# Shaping a minibinder against DinB

The starting design is a helical minibinder of 72 residues, modelled against the damage-inducible protein DinB from Bacteroidota. All structures and outcomes described here come from computation, not from measurement.

Target sequence: MTNGETIAAELQRYQAATRTLLERIPEDKLAWKPHEKSMGLGRLGMHVAEIPHWIVKSFELPEFDFVAAGYAPYTPTAHAEILARLDEIWPKAQEYLARATDEQLAATWTMRRGEHVIWSMPRGVLARHHINHLVHHRGQLSVYLRLLDVPIPELFGPTADTRR

Starting binder sequence: GKEELMEKVEQAKEKLGDDLPALFKAYVYGMTEEEAEEILGEEDADIFMAYVEYAFENAKENIDYLMDVLEI

Computed backbone of the complex, before any changes:
Amino acid sequence: MTNGETIAAELQRYQAATRTLLERIPEDKLAWKPHEKSMGLGRLGMHVAEIPHWIVKSFELPEFDFVAAGYAPYTPTAHAEILARLDEIWPKAQEYLARATDEQLAATWTMRRGEHVIWSMPRGVLARHHINHLVHHRGQLSVYLRLLDVPIPELFGPTADTRR
Amino acid sequence: GKEELMEKVEQAKEKLGDDLPALFKAYVYGMTEEEAEEILGEEDADIFMAYVEYAFENAKENIDYLMDVLEI
Repeated sequence: MTNGETIAAELQRYQAATRTLLERIPEDKLAWKPHEKSMGLGRLGMHVAEIPHWIVKSFELPEFDFVAAGYAPYTPTAHAEILARLDEIWPKAQEYLARATDEQLAATWTMRRGEHVIWSMPRGVLARHHINHLVHHRGQLSVYLRLLDVPIPELFGPTADTRR
Repeated sequence: GKEELMEKVEQAKEKLGDDLPALFKAYVYGMTEEEAEEILGEEDADIFMAYVEYAFENAKENIDYLMDVLEI
């Protein structure tokens, strides 16, 4: 397998369990927070669902500038939006990664706010960072669901909800 | 200099505190310095902009910090 195919396969391996985790988010708790300083449940779910979108943008755009493009994180108003976002973005990220050459993965991609550089790193490194952030936020989301008495699926192994 | 920057950064942390992450996100997403002045007043906007400079300098060595703070 190429380097791009290896990264794509890793993202694909996470997709089913991640989708199951997102499916368990209760519709009536999207605004709920475990603490006033914490991200709301709906926003966290959407953040998990769309984490690979910066991987996609790194292949579709020569660079990204917040001043020019006008970006804002989206907070969903319906649970279905979270699942729809995952279903839209994850296959796109996997396809771009699977087709990526080593030259494309080694090439630096820059995200900026005007003259301020936010990121400037190889696409492959950017992809690795976003997959690491996915794992981090999945951990957070599983704790949110536990606090709401929602059963959680296996992410890296059995849970109290999946043991016999 | 560097000492003046860090003095303003400490003032920003003390005075703006828990509002700094949200303000930083707003700035990165396109809020102008003029808009910051309208919200905070000239003095607080000045120390906020010093905090912005400091945050970008730290970010050069810690990409994961920016990913978490900016929700990106």

From the binder's second helix, Tyr27, Val28 and Tyr29 lie across the target's Arg113, Phe66, Tyr71 and Pro73. Phe56, in the fourth helix, rests on target strand residues His116 and Ile118. The fifth helix sets Ile63 and Met67 against a target surface that includes Trp119, Met121, His129 and His130. At the binder's tail, Glu71 forms a salt bridge with the target's Arg43, and Ile72 meets its Trp54 and Met111.

Each variant is built from, and compared with, the best design so far, called the parent.

## 1. Lys60Glu

What happens when Lys60Glu reverses a charge in the binder's fifth helix? The variant ranks about the same as the parent, which stays. Neither lysine nor glutamate keeps steady contact with the target, so in this pose the charge has no evident partner.

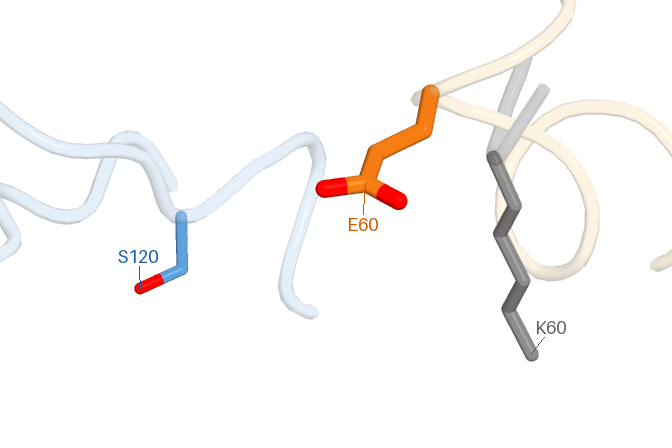
Lys60Glu near the target's Ser120, with the old side chain gray, the new one orange and target residues blue. Here and below, any dashes link polar atoms that lie close in one sampled model; the text goes by what most predictions agree on, which may be fewer bonds.

## 2. Phe56Met, Ile63Glu and Glu71Lys

How does the binder fare with Phe56Met, Ile63Glu and Glu71Lys together? It ranks far worse, and no reliable pose emerges. The mutations remove a ring from the target's His116 and Ile118, put a charge where isoleucine met its Trp119 and Met121, and turn the partner of its Arg43 positive. Any of these could be costly, and this variant cannot separate them.

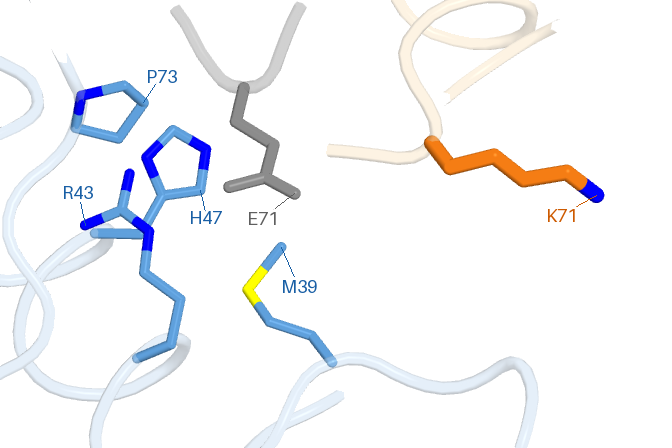
Glu71Lys, overlaid on the parent's pose, with the target's Met39, Arg43, His47 and Pro73.

## 3. Phe56Leu, Ile63Val and Leu70Ile

What if the side chains stay hydrophobic, as in Phe56Leu, Ile63Val and Leu70Ile? Computed binding goes down sharply, and the binder cannot be placed with confidence. The original residues fit against the target's strand surface, from His116 to Met121. Shrinking two and moving the branch of the third may spoil that fit, though no single mutation can be blamed.

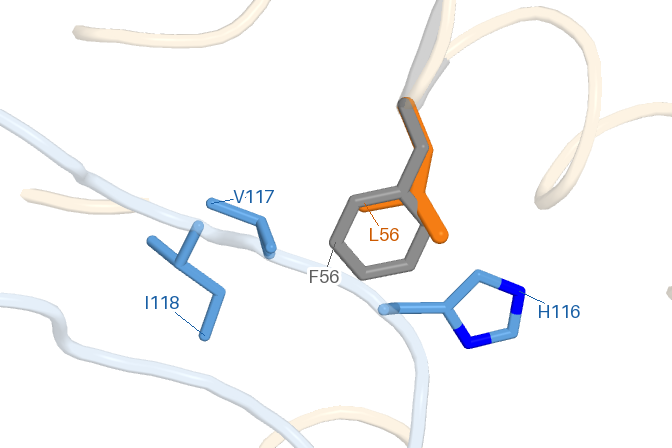
Phe56Leu, overlaid on the parent's pose, with the target's His116, Val117 and Ile118.

## 4. Phe56Ser

And what of Phe56Ser alone? The variant ranks far worse, with its position on the target uncertain. Phenylalanine offers a broad nonpolar face to the target's His116 and Ile118, which a small, polar serine cannot supply. That cover appears to be an important support of the interface.

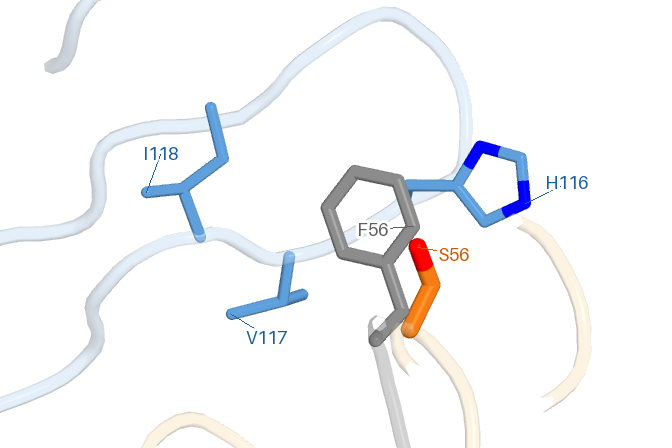
Phe56Ser, overlaid on the parent's pose, with the target's His116, Val117 and Ile118.

## 5. Lys2Glu, Phe24Val and Tyr27Phe

What comes of combining Lys2Glu in the first helix with Phe24Val and Tyr27Phe in the second? The modelled interface improves, and this variant becomes the parent. Positions 2 and 24 have no lasting target contact before or after. Phe27 keeps the tyrosine's packing and backbone hydrogen bond with the target's Arg113 and also reaches His116, while the binder's Val28 gains contact with the target's Ile118. Closer packing here may explain the gain, but the credit belongs to the set.

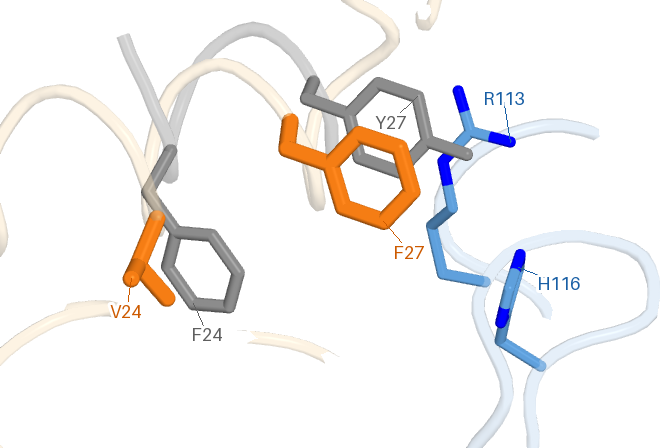
Tyr27Phe and Phe24Val, with the target's Arg113 and His116.

## 6. Lys60Glu

What does Lys60Glu do in this new parent? Computed binding goes up by a wide margin, and the mutation is carried forward. Where lysine had no steady partner, glutamate now lies against the target's Met121, presumably through the nonpolar part of its side chain.

Elsewhere, binder Asp18 loses its salt bridge to target Lys37, binder Met67 leaves target His133, and binder Ile72 loses a backbone hydrogen bond to target Trp54. The contacts hardly account for so large a gain. Since the same mutation was neutral earlier, its value seems to depend on the surrounding sequence.

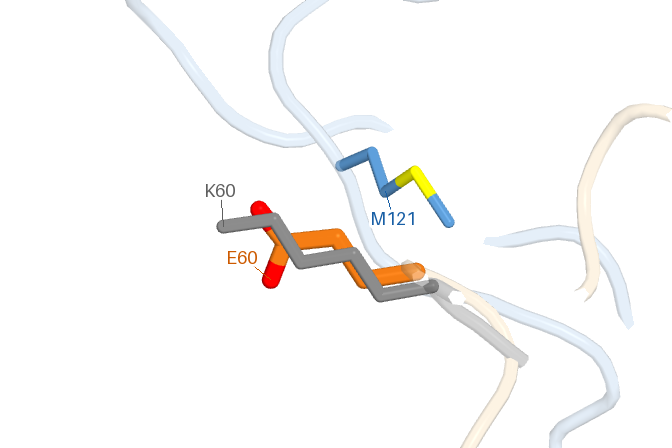
Lys60Glu beside the target's Met121.

## 7. Glu71Asp

Glu71Asp keeps the charge in the binder's tail and shortens the side chain, so how much does length count? The modelled interface deteriorates greatly. Glutamate lies against the target's Met39 and Pro73 and forms the salt bridge with Arg43. Aspartate only grazes this region, and the bridge is gone. The charge apparently needs glutamate's reach.

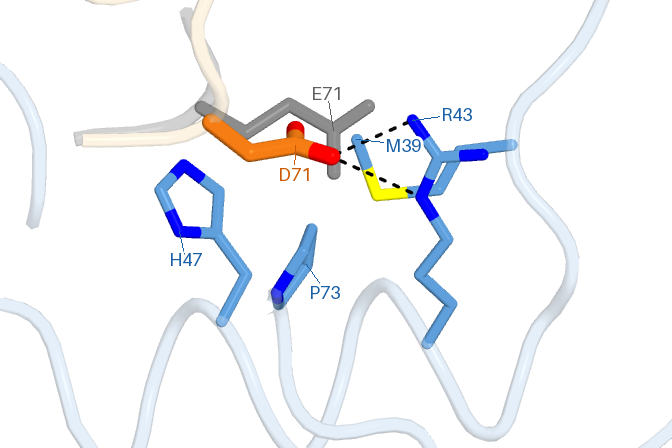
Glu71Asp with the target's Met39, Arg43, His47 and Pro73.

## 8. Ile47Leu

Does Ile47Leu, in the binder's fourth helix, make a difference? Computed binding is essentially unchanged, and the parent is kept. Neither isomer has steady contact with the target. The binder's Met67 regains the target's His133, with no evident benefit.

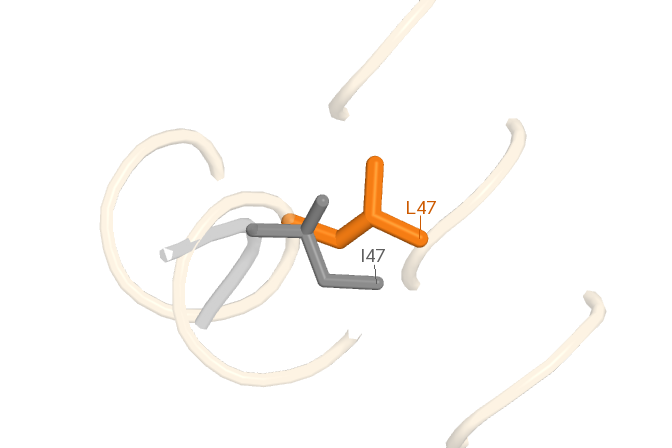
Ile47Leu, with no target residue close enough to be drawn.

## 9. Val28Gly

What follows when Val28Gly removes a side chain from the second helix? The variant ranks far below the parent. Valine sits among the target's Phe66, Arg113 and Ile118, whereas glycine merely brushes the first two. The binder's Ala59 and Ile63 also lose contacts around the target's Trp119, Met121 and His129, although the Asp18 salt bridge returns. A gap in the packing, perhaps with a more flexible helix, seems to loosen the wider interface.

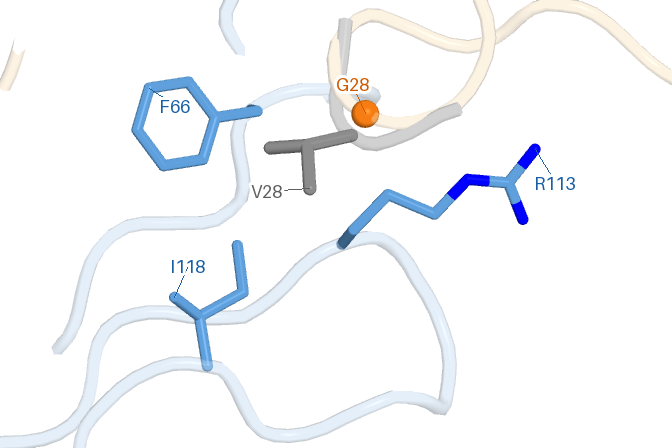
Val28Gly with the target's Phe66, Arg113 and Ile118.

## 10. Ile63Glu

How does Ile63Glu behave on its own? Computed binding drops steeply, and the model finds no trustworthy placement. Isoleucine nestles against the target's Trp119, Met121 and His129. A carboxylate on this largely nonpolar patch would probably give up water without adequate compensation.

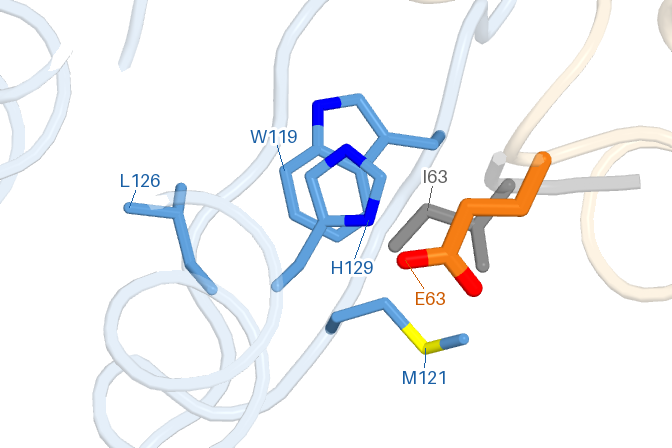
Ile63Glu with the target's Trp119, Met121, Leu126 and His129.

## 11. Glu71Ile

What if Glu71Ile makes the tail more hydrophobic? The variant ranks far worse, and its pose is unresolved. Isoleucine might in principle suit the target's Met39 and Pro73, but it cannot pair with Arg43. Together with the aspartate result, this suggests that the position needs both charge and length.

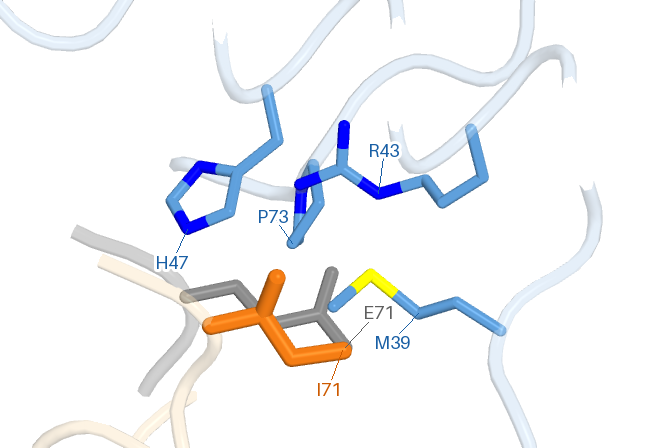
Glu71Ile with the target's Met39, Arg43, His47 and Pro73.

## 12. Phe27Leu

Phe27Leu trades a ring for an aliphatic side chain; what is the effect? The modelled interface deteriorates markedly. The backbone hydrogen bond to the target's Arg113 survives, but the packing against Arg113 and His116 disappears, and new contacts elsewhere do not make up for it. A flat ring probably suits the flat ends of arginine and histidine better than leucine does.

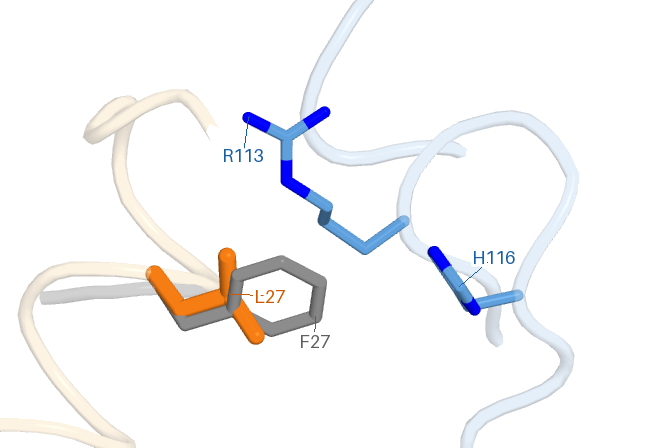
Phe27Leu with the target's Arg113 and His116.

## 13. Val28Ile

What does one extra carbon do in Val28Ile? Computed binding goes down a long way. Isoleucine touches the same target residues as valine: Phe66, Arg113 and Ile118. The binder's tail rearranges, however, with Ile72 losing the target's Phe66, Leu70 gaining it, and Glu71 adding a backbone hydrogen bond to the target's His47. Extra bulk may disturb a shared packing site, though these shifts explain the size of the loss poorly.

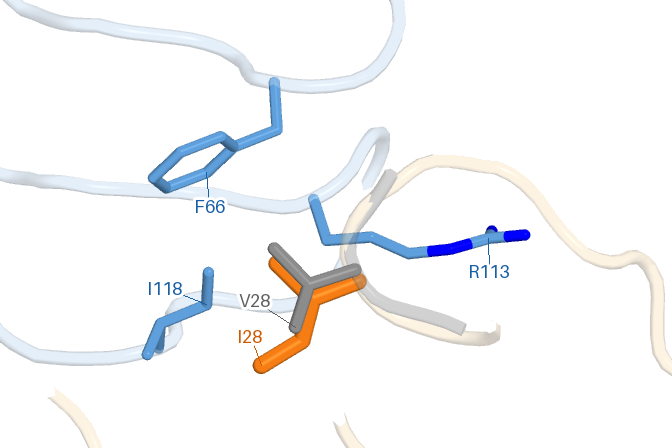
Val28Ile with the target's Phe66, Arg113 and Ile118.

## 14. Lys25Leu

What about Lys25Leu, at the edge of the interface? It ranks far worse, leaving no dependable pose. The binder's lysine only skims the target's Pro73, so direct contacts do not explain the result. An effect on the binder's own fold or surface charge is possible.

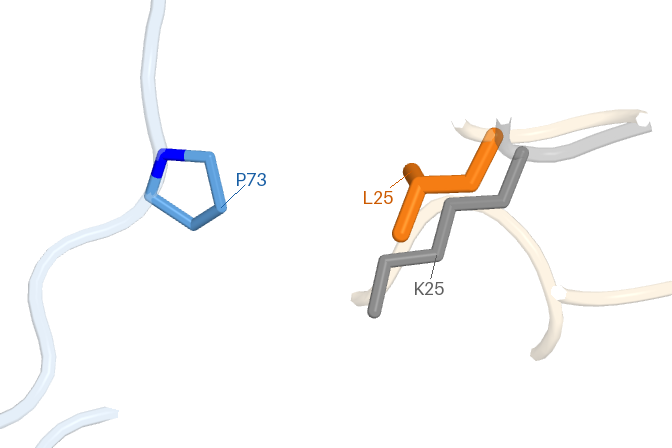
Lys25Leu near the target's Pro73.

## 15. Asp68Ser, Glu71Tyr and Ile72Val

How does the binder's far end respond to Asp68Ser, Glu71Tyr and Ile72Val? Computed binding falls heavily, and the docking becomes uncertain. In the parent, Asp68 rests on the target's His133, Glu71 pairs with its Arg43, and Ile72 fits among its Trp54, Phe66, Met111 and Trp119. Losing the salt bridge could be enough, judging by the single mutations at position 71, so the costs of the other two remain unknown.

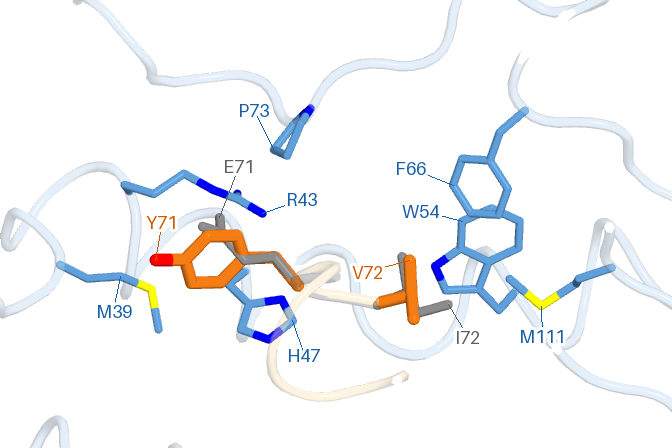
Ile72Val and Glu71Tyr with the target's Met39, Arg43, His47, Trp54, Phe66, Pro73 and Met111.

## 16. Ala55Leu

What happens when Ala55Leu enlarges the neighbour of the binder's Phe56? The variant ranks better and takes over as parent. Neither alanine nor leucine holds a contact with the target. The binder's Met67 regains the target's His133, but that also occurs in neutral and poorer variants, so it is a weak explanation. Leucine may instead steady the binder's own helices.

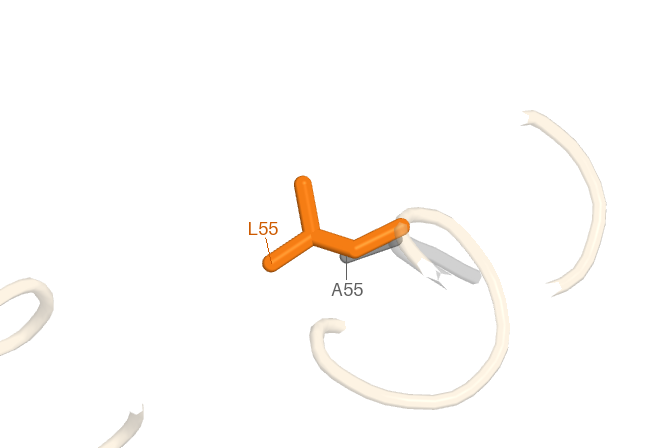
Ala55Leu, with no target residue near enough to be shown.

## 17. Tyr29Lys, Glu60Asp and Ile63Phe

Where do Tyr29Lys, Glu60Asp and Ile63Phe lead together? The modelled interface deteriorates severely. Lys29 makes a hydrogen bond to the backbone of the target's Tyr71, but gives up the tyrosine's packing on Phe66, Tyr71 and Pro73. Asp60 leaves the target's Met121 for a hydrogen bond with His129, and Phe63 also loses Met121 while gaining His130. The binder's Asp64 switches its hydrogen bond from the target's His129 to His133. New polar contacts seem a poor exchange for the lost packing, though the mutations cannot be judged separately.

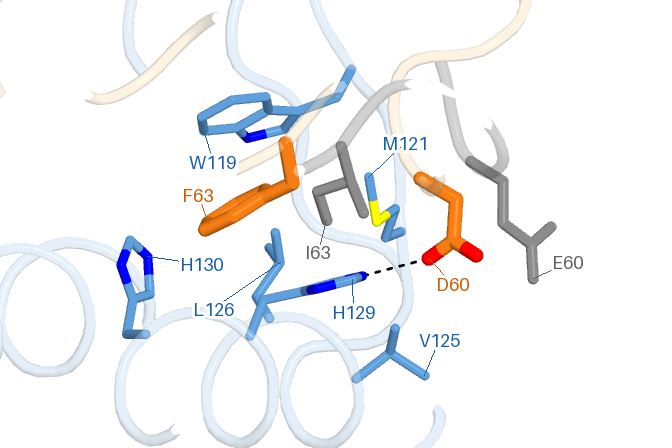
Ile63Phe and Glu60Asp with the target's Trp119, Met121, Val125, Leu126, His129 and His130.

## 18. Gly30Ile, Leu70Ile and Glu71Trp

What is the result of Gly30Ile, Leu70Ile and Glu71Trp? The variant ranks much worse, and no convincing complex forms in the model. In the parent, Gly30 lightly touches the target's Val67 and Arg113, and Leu70 its Phe66 and Tyr71. Tryptophan cannot preserve the salt bridge to Arg43, and replacing a loop glycine may strain the binder's backbone. Their separate effects are unresolved.

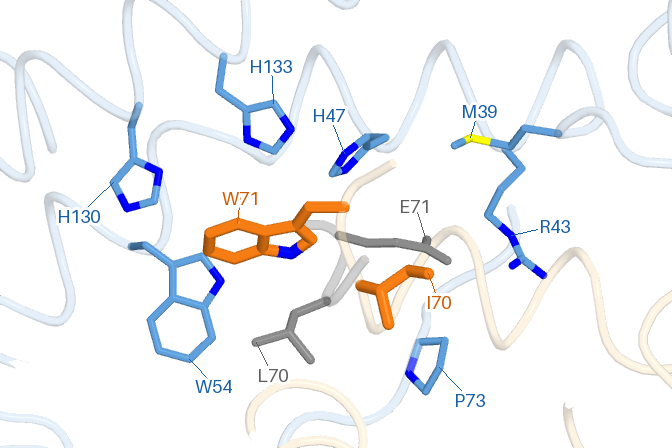
Glu71Trp and Leu70Ile with the target's Met39, Arg43, His47, Trp54, Pro73, His130 and His133.

## 19. Met67Tyr

What does Met67Tyr bring to the fifth helix? Computed binding goes down, and the parent stays. Tyrosine keeps methionine's contacts with the target's Trp119, His129, His130 and His133 and adds a hydrogen bond to His130. The binder's Ile72 regains its backbone bond to the target's Trp54, but Asp64 loses its bond to the target's His129. Flexible methionine may fit among these rings more comfortably than a rigid ring does.

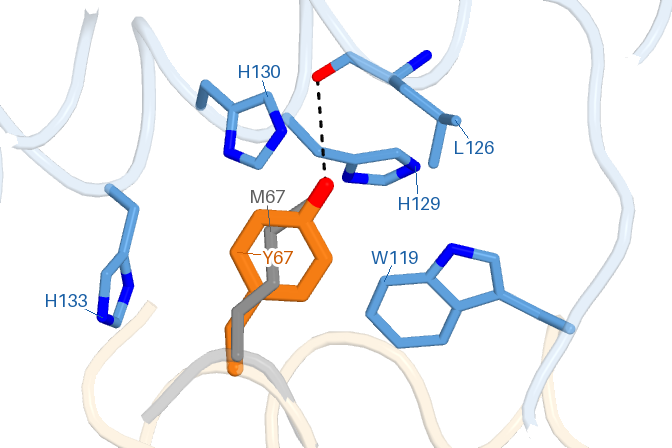
Met67Tyr with the target's Trp119, Leu126, His129, His130 and His133.

## The best design and what DinB wants

The best design is variant 16, which carries Lys2Glu, Phe24Val, Tyr27Phe, Ala55Leu and Lys60Glu. It ranks far better than the start, and its interface is predicted with confidence.

Final binder sequence: GEEELMEKVEQAKEKLGDDLPALVKAFVYGMTEEEAEEILGEEDADIFMAYVEYLFENAEENIDYLMDVLEI

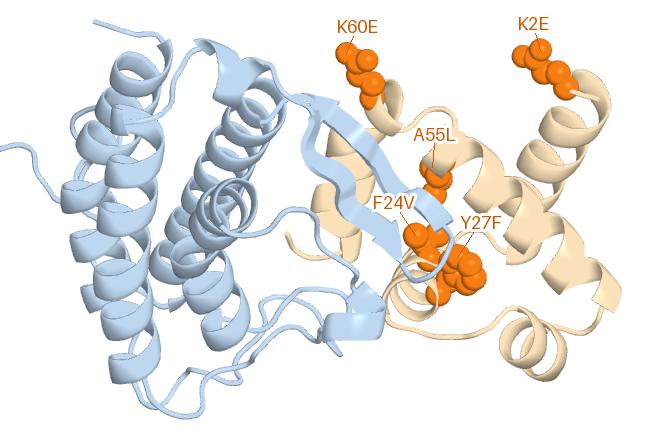
The whole final complex, with the target pale blue, the binder pale orange and the side chains that differ from the start as orange spheres.

The predictions favor closely fitted packing along the target's strands. That means aromatic rings at binder positions 27 and 56, facing the target's Arg113, His116 and Ile118, and valine at 28, where both a smaller and a larger residue fare badly. Along the fifth helix they favor isoleucine at 63 and methionine at 67, against the target's Trp119 and nearby histidines. Glutamate at 60 helps in the right background, and leucine at 55 seems to help indirectly.

At the tail, the predictions favor glutamate at binder position 71, long enough to reach the target's Arg43. The binder's Tyr29 and Ile72 also pack broadly on the target, and its Asp64 bonds to the target's His129, though none is tested alone.

The changes to avoid are shortening or neutralizing Glu71, putting a charge at 63, removing the rings at 27 or 56, and replacing Lys25 with leucine. On this target, added hydrogen bonds do not by themselves raise predicted binding, and even a conservative substitution can lower it greatly.